The target is a bacterial DUF4145 domain-containing protein: MYEGRPSGGVEFYRLLFESPEFCAELGQVTLASGQLEAELIRLLKRKSPTKAAEGQPLGKLIQLAEKHQALDSNVISCLNELCKQRNYLAHNIYSLFIELIEETRLERSNLLDSDVHTYIERAWQLKENLIHLAEVVRDA

The starting nanobody is: QVQLQESGGGLVQPGGSLRLSCAASGTLVSLLNMGWYRQAPGKERELVASIAYRGGTYYAESVEGRFTISRDNVKNTLYLQMNSLKPEDTAMYYCRDFVYQSWGQGTQVTVSS

Structure prediction before any mutation:
Amino acid sequence: MYEGRPSGGVEFYRLLFESPEFCAELGQVTLASGQLEAELIRLLKRKSPTKAAEGQPLGKLIQLAEKHQALDSNVISCLNELCKQRNYLAHNIYSLFIELIEETRLERSNLLDSDVHTYIERAWQLKENLIHLAEVVRDA
Amino acid sequence: QVQLQESGGGLVQPGGSLRLSCAASGTLVSLLNMGWYRQAPGKERELVASIAYRGGTYYAESVEGRFTISRDNVKNTLYLQMNSLKPEDTAMYYCRDFVYQSWGQGTQVTVSS
């Protein structure tokens, strides 16, 4: 149980890393991203059968879908936003917290240990959004 | 750029009804997970209702049975039907999307005699 006490930088990252709930939601983000990637590859093979789609990361698949006009521009915009959020949670969160733990930056941070709940919800929302967009891509 | 514009607030007597609207531009509401928040003076903004992609809804206990969230994909608009209004429902009401994390500017609801 988090008490709402200050916790920033490396200490906050450790709380996230050790949170079973956060790690479970982040694991599902990874699975949902894979689902979305598969739907994008299937779409691209149907609309523009090229070798370029195979084995490409999510960001590249979205670029290819846009280049080939395979999806509505509103869908492309949503996909790009979700891709940025996935990169933040999956790839960038440690380096951002380490870069933010300079003494002056840490003192300006108002992170609380209870903010772990905010990050759990962010991961859950992202997972739900990725699943939905994968369904939208499947039906395109 | 995603923009959300609320309307439909106003002054209403206890027991009355209002329907809030949130018109979206720059995106399609069918692509969004969305909700309504409210903030009374001196209080934190709180989630009142949300609607998921597949139609599942959530309501705060204080409004369940009285408020109904819905969306119209043709009009690209989110709604909050508020019935049996009480003075404690007085607040600024905000529309939010959970994809772009956008907020509207708010619409005031005031419930008083």

All structures and binding effects described here are predictions, not measurements.

## Leu31 and Tyr100

Changing the nanobody's leucine 31 to glutamate and tyrosine 100 to histidine sends computed binding far down. Leu31 originally rests against the target's Asn74, Val75, Cys78 and Val136, while Tyr100 hydrogen-bonds to target Ser77 and the Cys78 backbone. The mutant has no reliable modelled position. A charge probably suits leucine's largely greasy patch poorly, though either mutation could be responsible.

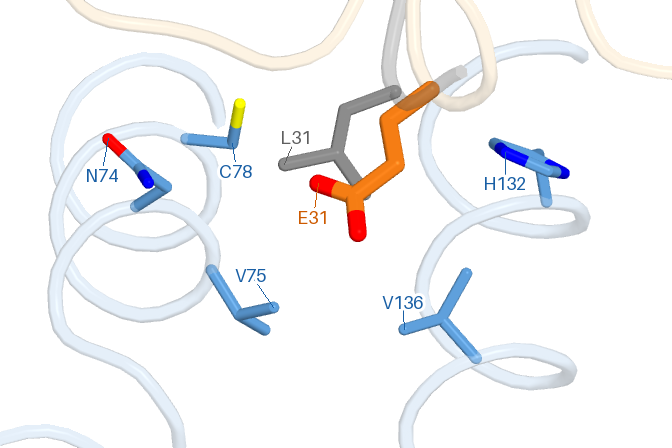
Leucine 31 (gray) to glutamate (orange), overlaid on the baseline near target Asn74, Val75, Cys78 and Val136 (blue). Here and below, any dashes link polar atoms that lie close in one sampled model; the text goes by what most predictions agree on, which may be fewer bonds.

## Ser30 and Tyr53

With serine 30 to methionine and tyrosine 53 to isoleucine, the nanobody is predicted to bind much more weakly. In the baseline, Ser30's backbone hydrogen-bonds to target His132, and Tyr53 lies against that histidine while bonding to target Asn129. No dependable complex emerges to show which change matters.

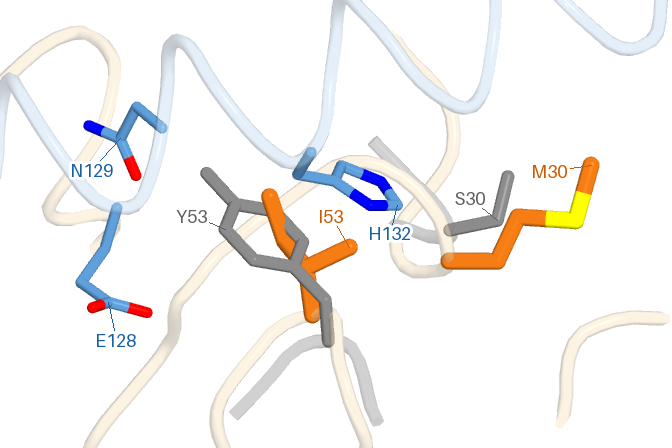
Serine 30 to methionine and tyrosine 53 to isoleucine, overlaid near target Asn129 and His132.

## Val99

Valine 99 to glutamine is predicted to bind far worse. Val99 hydrogen-bonds to target Gln85 through its backbone, which glutamine could also do, yet the mutant cannot be placed reliably. The longer, polar side chain is the likely problem.

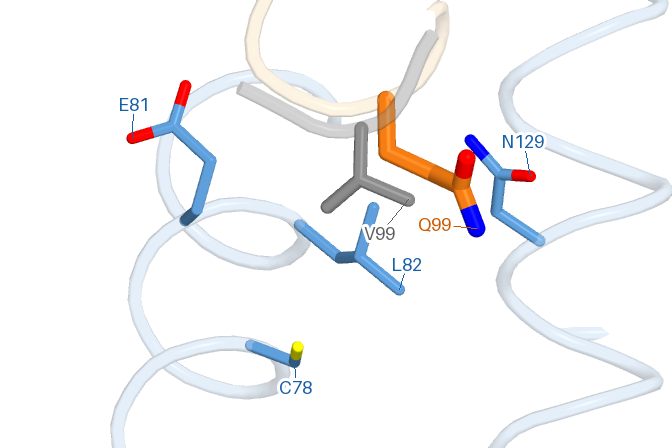
Valine 99 to glutamine, overlaid near target Cys78, Glu81 and Leu82.

## Val99 again

Valine 99 to glutamate also takes computed binding sharply down. Its placement is again uncertain, but in valine's spot the acid would sit near the target's nonpolar Cys78 and Leu82, and might be repelled by target Glu81.

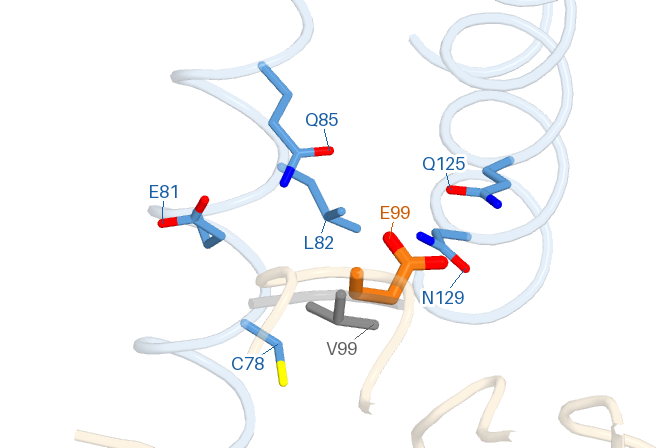
Valine 99 to glutamate, overlaid near target Cys78, Glu81, Leu82 and Gln85.

## Gly26 and Arg54

The mutant combining glycine 26 to threonine and arginine 54 to isoleucine is predicted to bind much worse. Gly26 only grazes target Asn74, whereas Arg54 forms a salt bridge with target Glu135. Isoleucine cannot pair charges, a plausible cause, although there is no trustworthy mutant structure to check.

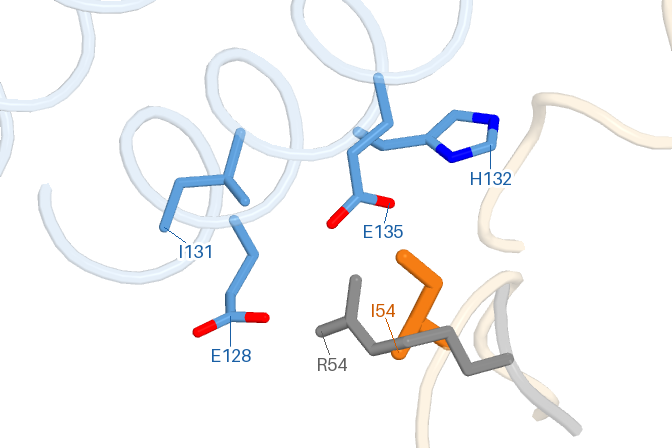
Arginine 54 to isoleucine, overlaid near target Ile131, His132 and Glu135.

## Leu28 and Tyr100

Computed binding falls steeply with leucine 28 to tryptophan and tyrosine 100 to glutamate. Baseline Leu28 touches target Asn74, and Tyr100 lies against target Cys78 and Glu81. The new contacts are uncertain, but tryptophan may be too bulky, and glutamate would bring like charges together.

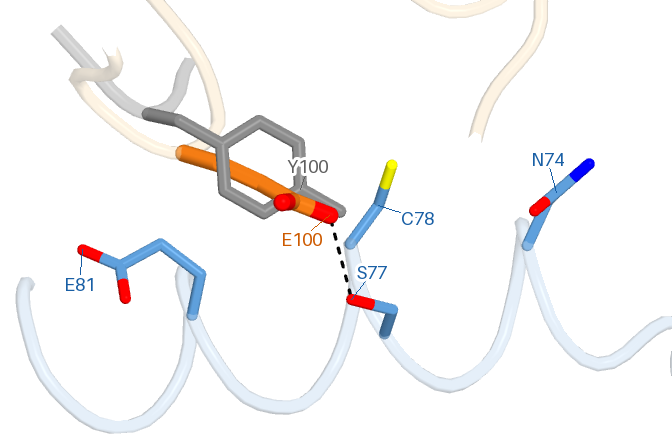
Tyrosine 100 to glutamate, with target Ser77, Cys78 and Glu81.

## Leu28 and Asn33

Leucine 28 to proline with asparagine 33 to phenylalanine is predicted to bind more tightly. Pro28 keeps the contact with target Asn74. Where Asn33 hardly reaches target Asn129, Phe33 presses against the target's Trp124, Gln125, Glu128 and Asn129. The broad ring plausibly helps by covering more of this helix, though proline's rigidity may contribute. Both mutations enter the baseline.

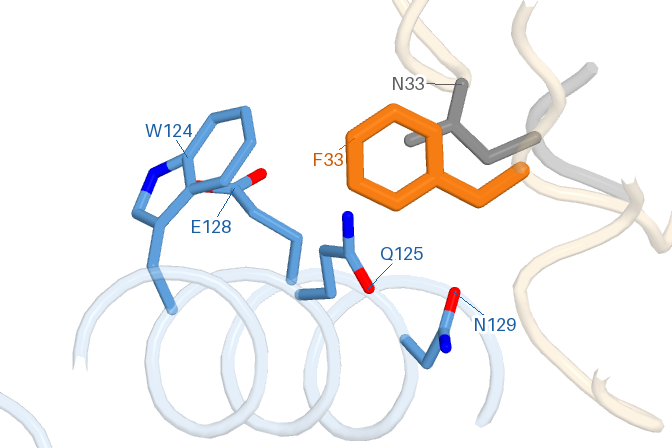
Asparagine 33 to phenylalanine, with target Trp124, Gln125, Glu128 and Asn129.

## Leu31 and Tyr53

Adding leucine 31 to tyrosine and tyrosine 53 to phenylalanine drives computed binding far down. Tyr31 gains a hydrogen bond to target Asp72 but loses touch with target Cys78. Phe53 stays against target His132 but lacks the hydroxyl for bonding to target Asn129. A ring may fit position 31 less snugly than leucine, despite the new bond.

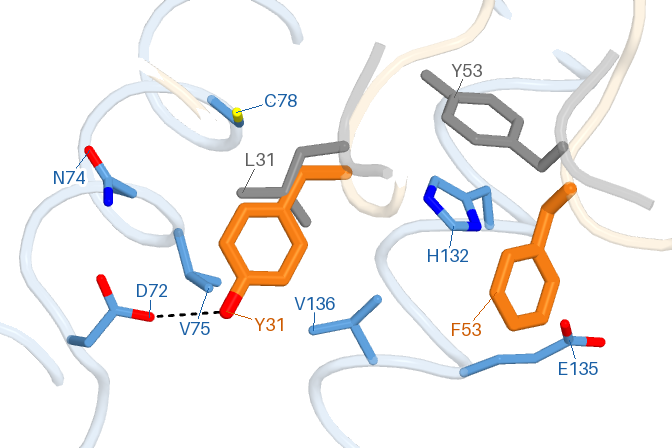
Leucine 31 to tyrosine and tyrosine 53 to phenylalanine, with target Asp72, Cys78 and His132.

## Thr27 and Tyr53

Threonine 27 to asparagine plus tyrosine 53 to threonine is predicted to bind far more weakly. Asn27 makes fuller contact with target Asn74, while Thr53 gives up target Asn129 and only skims target His132. The nanobody's unchanged Leu31 also loses target Val136, so the damage may come from disturbing a neighboring contact.

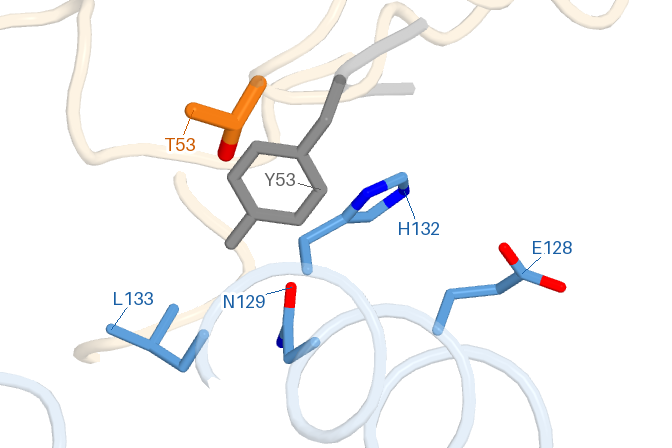
Tyrosine 53 to threonine, with target Asn129 and His132.

## Pro28

Changing proline 28 to phenylalanine brings a large drop in computed binding. Proline sits against target Asn74, while the mutant finds no convincing placement. Together with the earlier tryptophan mutant, this suggests that large rings fit poorly here.

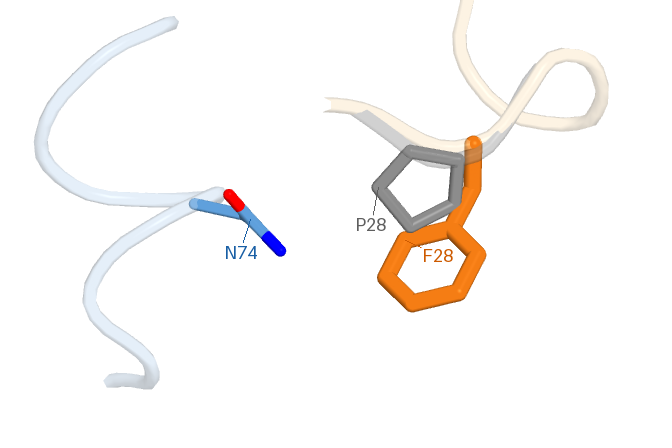
Proline 28 to phenylalanine, overlaid near target Asn74.

## Tyr53 and Val99

With tyrosine 53 to histidine and valine 99 to arginine, the nanobody is predicted to bind much worse. Baseline Tyr53 contacts target Asn129 and His132, and Val99 now nestles against target Cys78. The mutant's contacts are unresolved, but arginine resembles the earlier replacements at 99 in being long and polar.

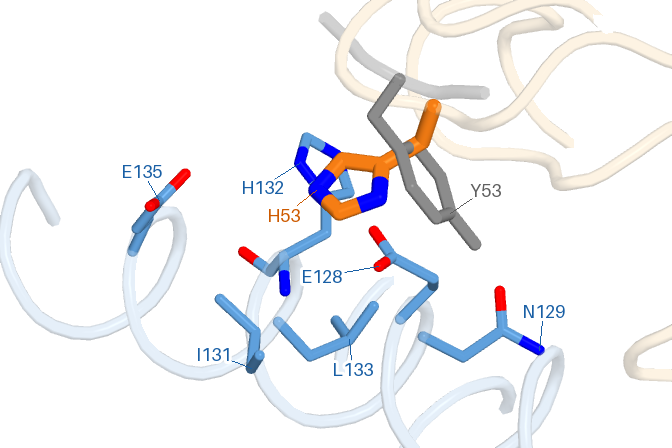
Tyrosine 53 to histidine, overlaid near target Asn129 and His132.

## Tyr53

Tyrosine 53 to glycine makes computed binding go up. Glycine gives up the hydrogen bond to target Asn129 and most contact with target His132. However, the nanobody's Arg54 now lies against target Ile131 and His132, and its Val99 reaches target Leu82.

Removing the side chain seems to let other residues settle closer. Tyrosine is evidently dispensable, so the earlier losses involving position 53 may reflect the partner mutations or the particular replacements. Gly53 joins the baseline.

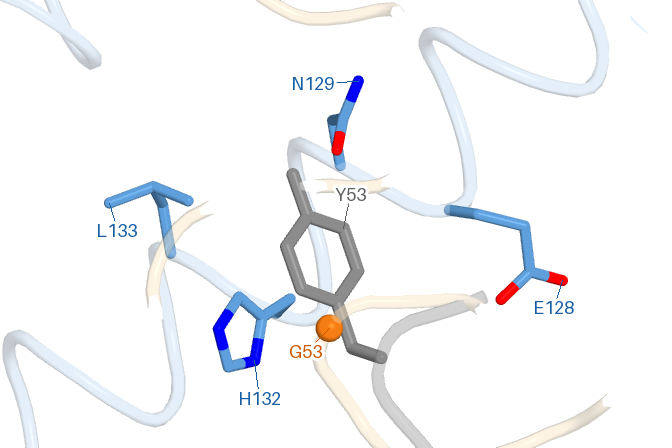
Tyrosine 53 to glycine, with target Asn129 and His132.

## Thr27

Threonine 27 to tyrosine is predicted to bind much more weakly. Threonine only brushes target Asn74 and Cys78, whereas tyrosine leans on both and hydrogen-bonds to the Asn74 backbone. Meanwhile, the nanobody's Pro28 loses Asn74, and its Leu31 loses target Cys78 and Val136. The ring apparently displaces contacts worth more than its own.

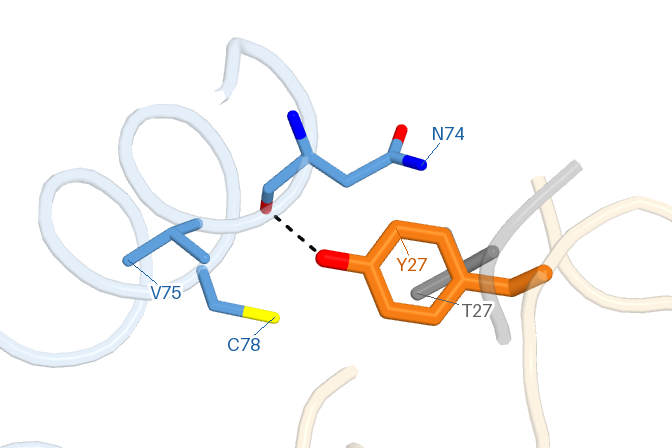
Threonine 27 to tyrosine, with target Asn74, Val75 and Cys78.

## Ala52 and Phe98

Alanine 52 to serine with phenylalanine 98 to serine is predicted to bind better. Neither residue at 52 consistently touches the target. Ser98 keeps the contact with target Gln125, bonds to target Asn129 through its side chain instead of its backbone, and adds a backbone hydrogen bond to target Gln85.

Elsewhere, the nanobody's Leu47 meets target Trp124, and its Arg96 hydrogen-bonds to Gln125. A small hydroxyl plausibly suits these amide-rich surroundings, though a role for Ser52 remains possible. The baseline takes both mutations.

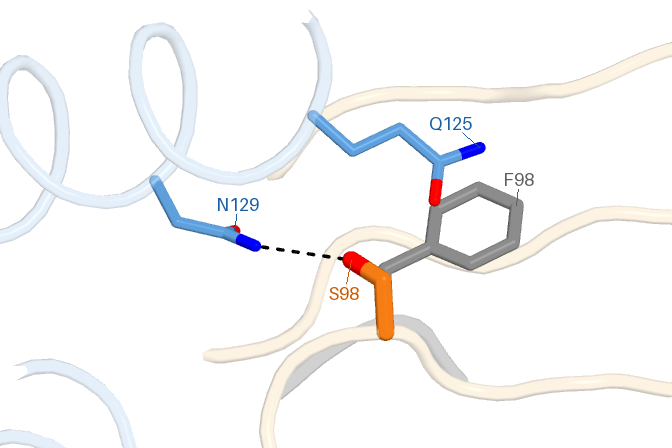
Phenylalanine 98 to serine, with target Gln125 and Asn129.

## Val99 and Gln101

Computed binding goes far down with valine 99 to leucine and glutamine 101 to arginine. Leu99 retains valine's contacts and adds target Glu81. Arg101 trades glutamine's contact with target Gln85 for a place beside target Arg122, another positive charge. The nanobody also loses Leu47's contact with target Glu121 and Arg96's bond to target Gln125. Repulsion is a likely cause, but leucine's bulk could matter too.

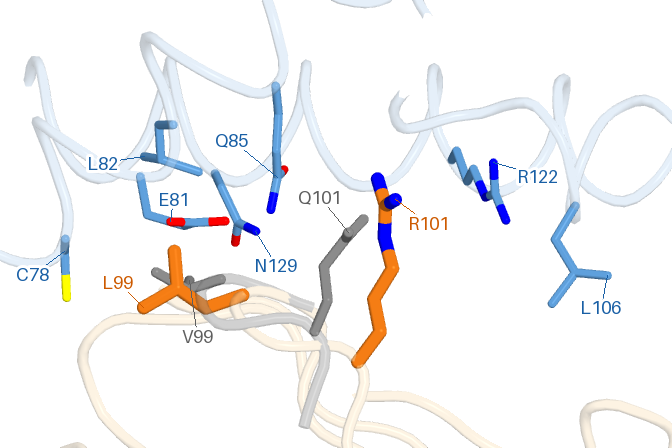
Valine 99 to leucine and glutamine 101 to arginine, with target Glu81, Gln85 and Arg122.

## Ser98

Serine 98 to glycine is predicted to bind more weakly. The backbone bond to target Gln85 survives, but the contact with target Gln125 and the hydrogen bond to target Asn129 disappear. This single change suggests that serine offers more than small size.

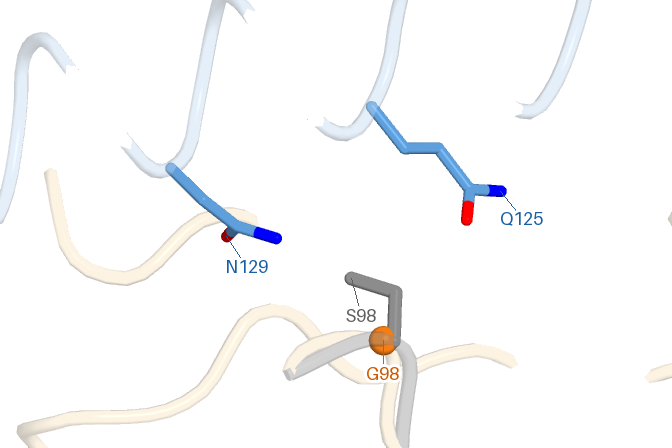
Serine 98 to glycine, with target Gln125 and Asn129.

## Leu31 and Arg96

Leucine 31 to phenylalanine with arginine 96 to lysine is predicted to bind far worse. Of leucine's target partners, Phe31 keeps only Cys78, and the shorter Lys96 loses the bond to target Gln125. The nanobody's Leu47 and Arg54 also lose contacts, suggesting a wider shift that either mutation could cause.

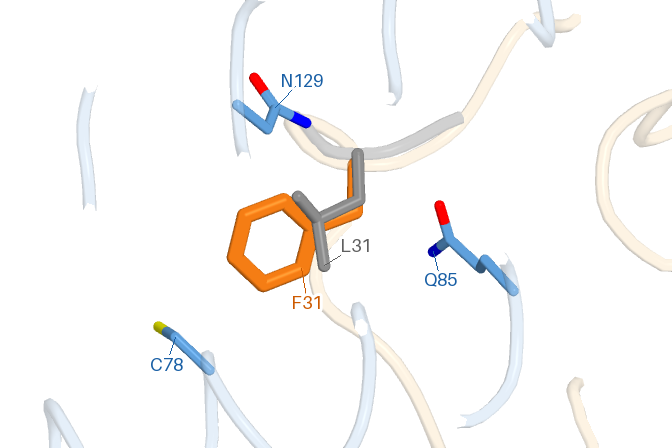
Leucine 31 to phenylalanine, with the baseline overlaid on the mutant complex near target Cys78, Gln85 and Asn129.

## What this target wants

The best design carries Pro28, Phe33, Ser52, Gly53 and Ser98, and is predicted to bind far more tightly than the starting nanobody: QVQLQESGGGLVQPGGSLRLSCAASGTPVSLLFMGWYRQAPGKERELVASISGRGGTYYAESVEGRFTISRDNVKNTLYLQMNSLKPEDTAMYYCRDSVYQSWGQGTQVTVSS

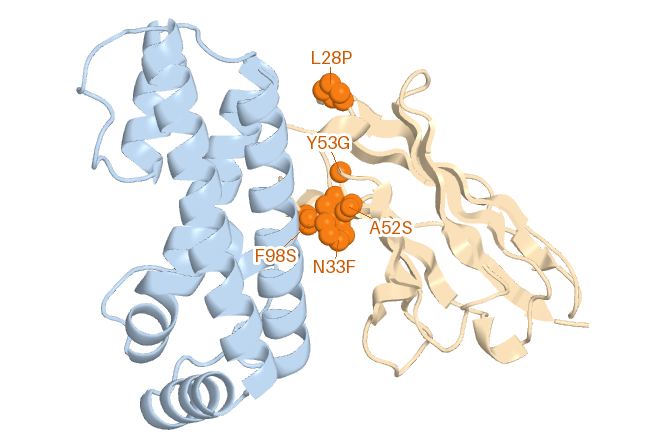
The final complex, with the target pale blue, the nanobody pale orange and mutated side chains as orange spheres.

The predictions favor compact, nonpolar binder residues around target Cys78: Leu31 reaching toward target Val75 and Val136, Val99 toward target Leu82, and Pro28 beside target Asn74. They favor rings that lie against helices, with Phe33 by target Trp124 and Tyr100 by target Ser77 and Glu81, but glycine at 53.

Among polar contacts, they favor Arg54 paired with target Glu135, Ser98 bonded to target Asn129, and Arg96 bonded to target Gln125. The nanobody's framework adds support through Tyr37 and Leu47 around target Glu121.

The predictions argue against large rings at 27, 28 and probably 31, long polar side chains at 99, and probably a positive charge at 101. Above all, they favor side chains that leave the rest of the interface room to fit.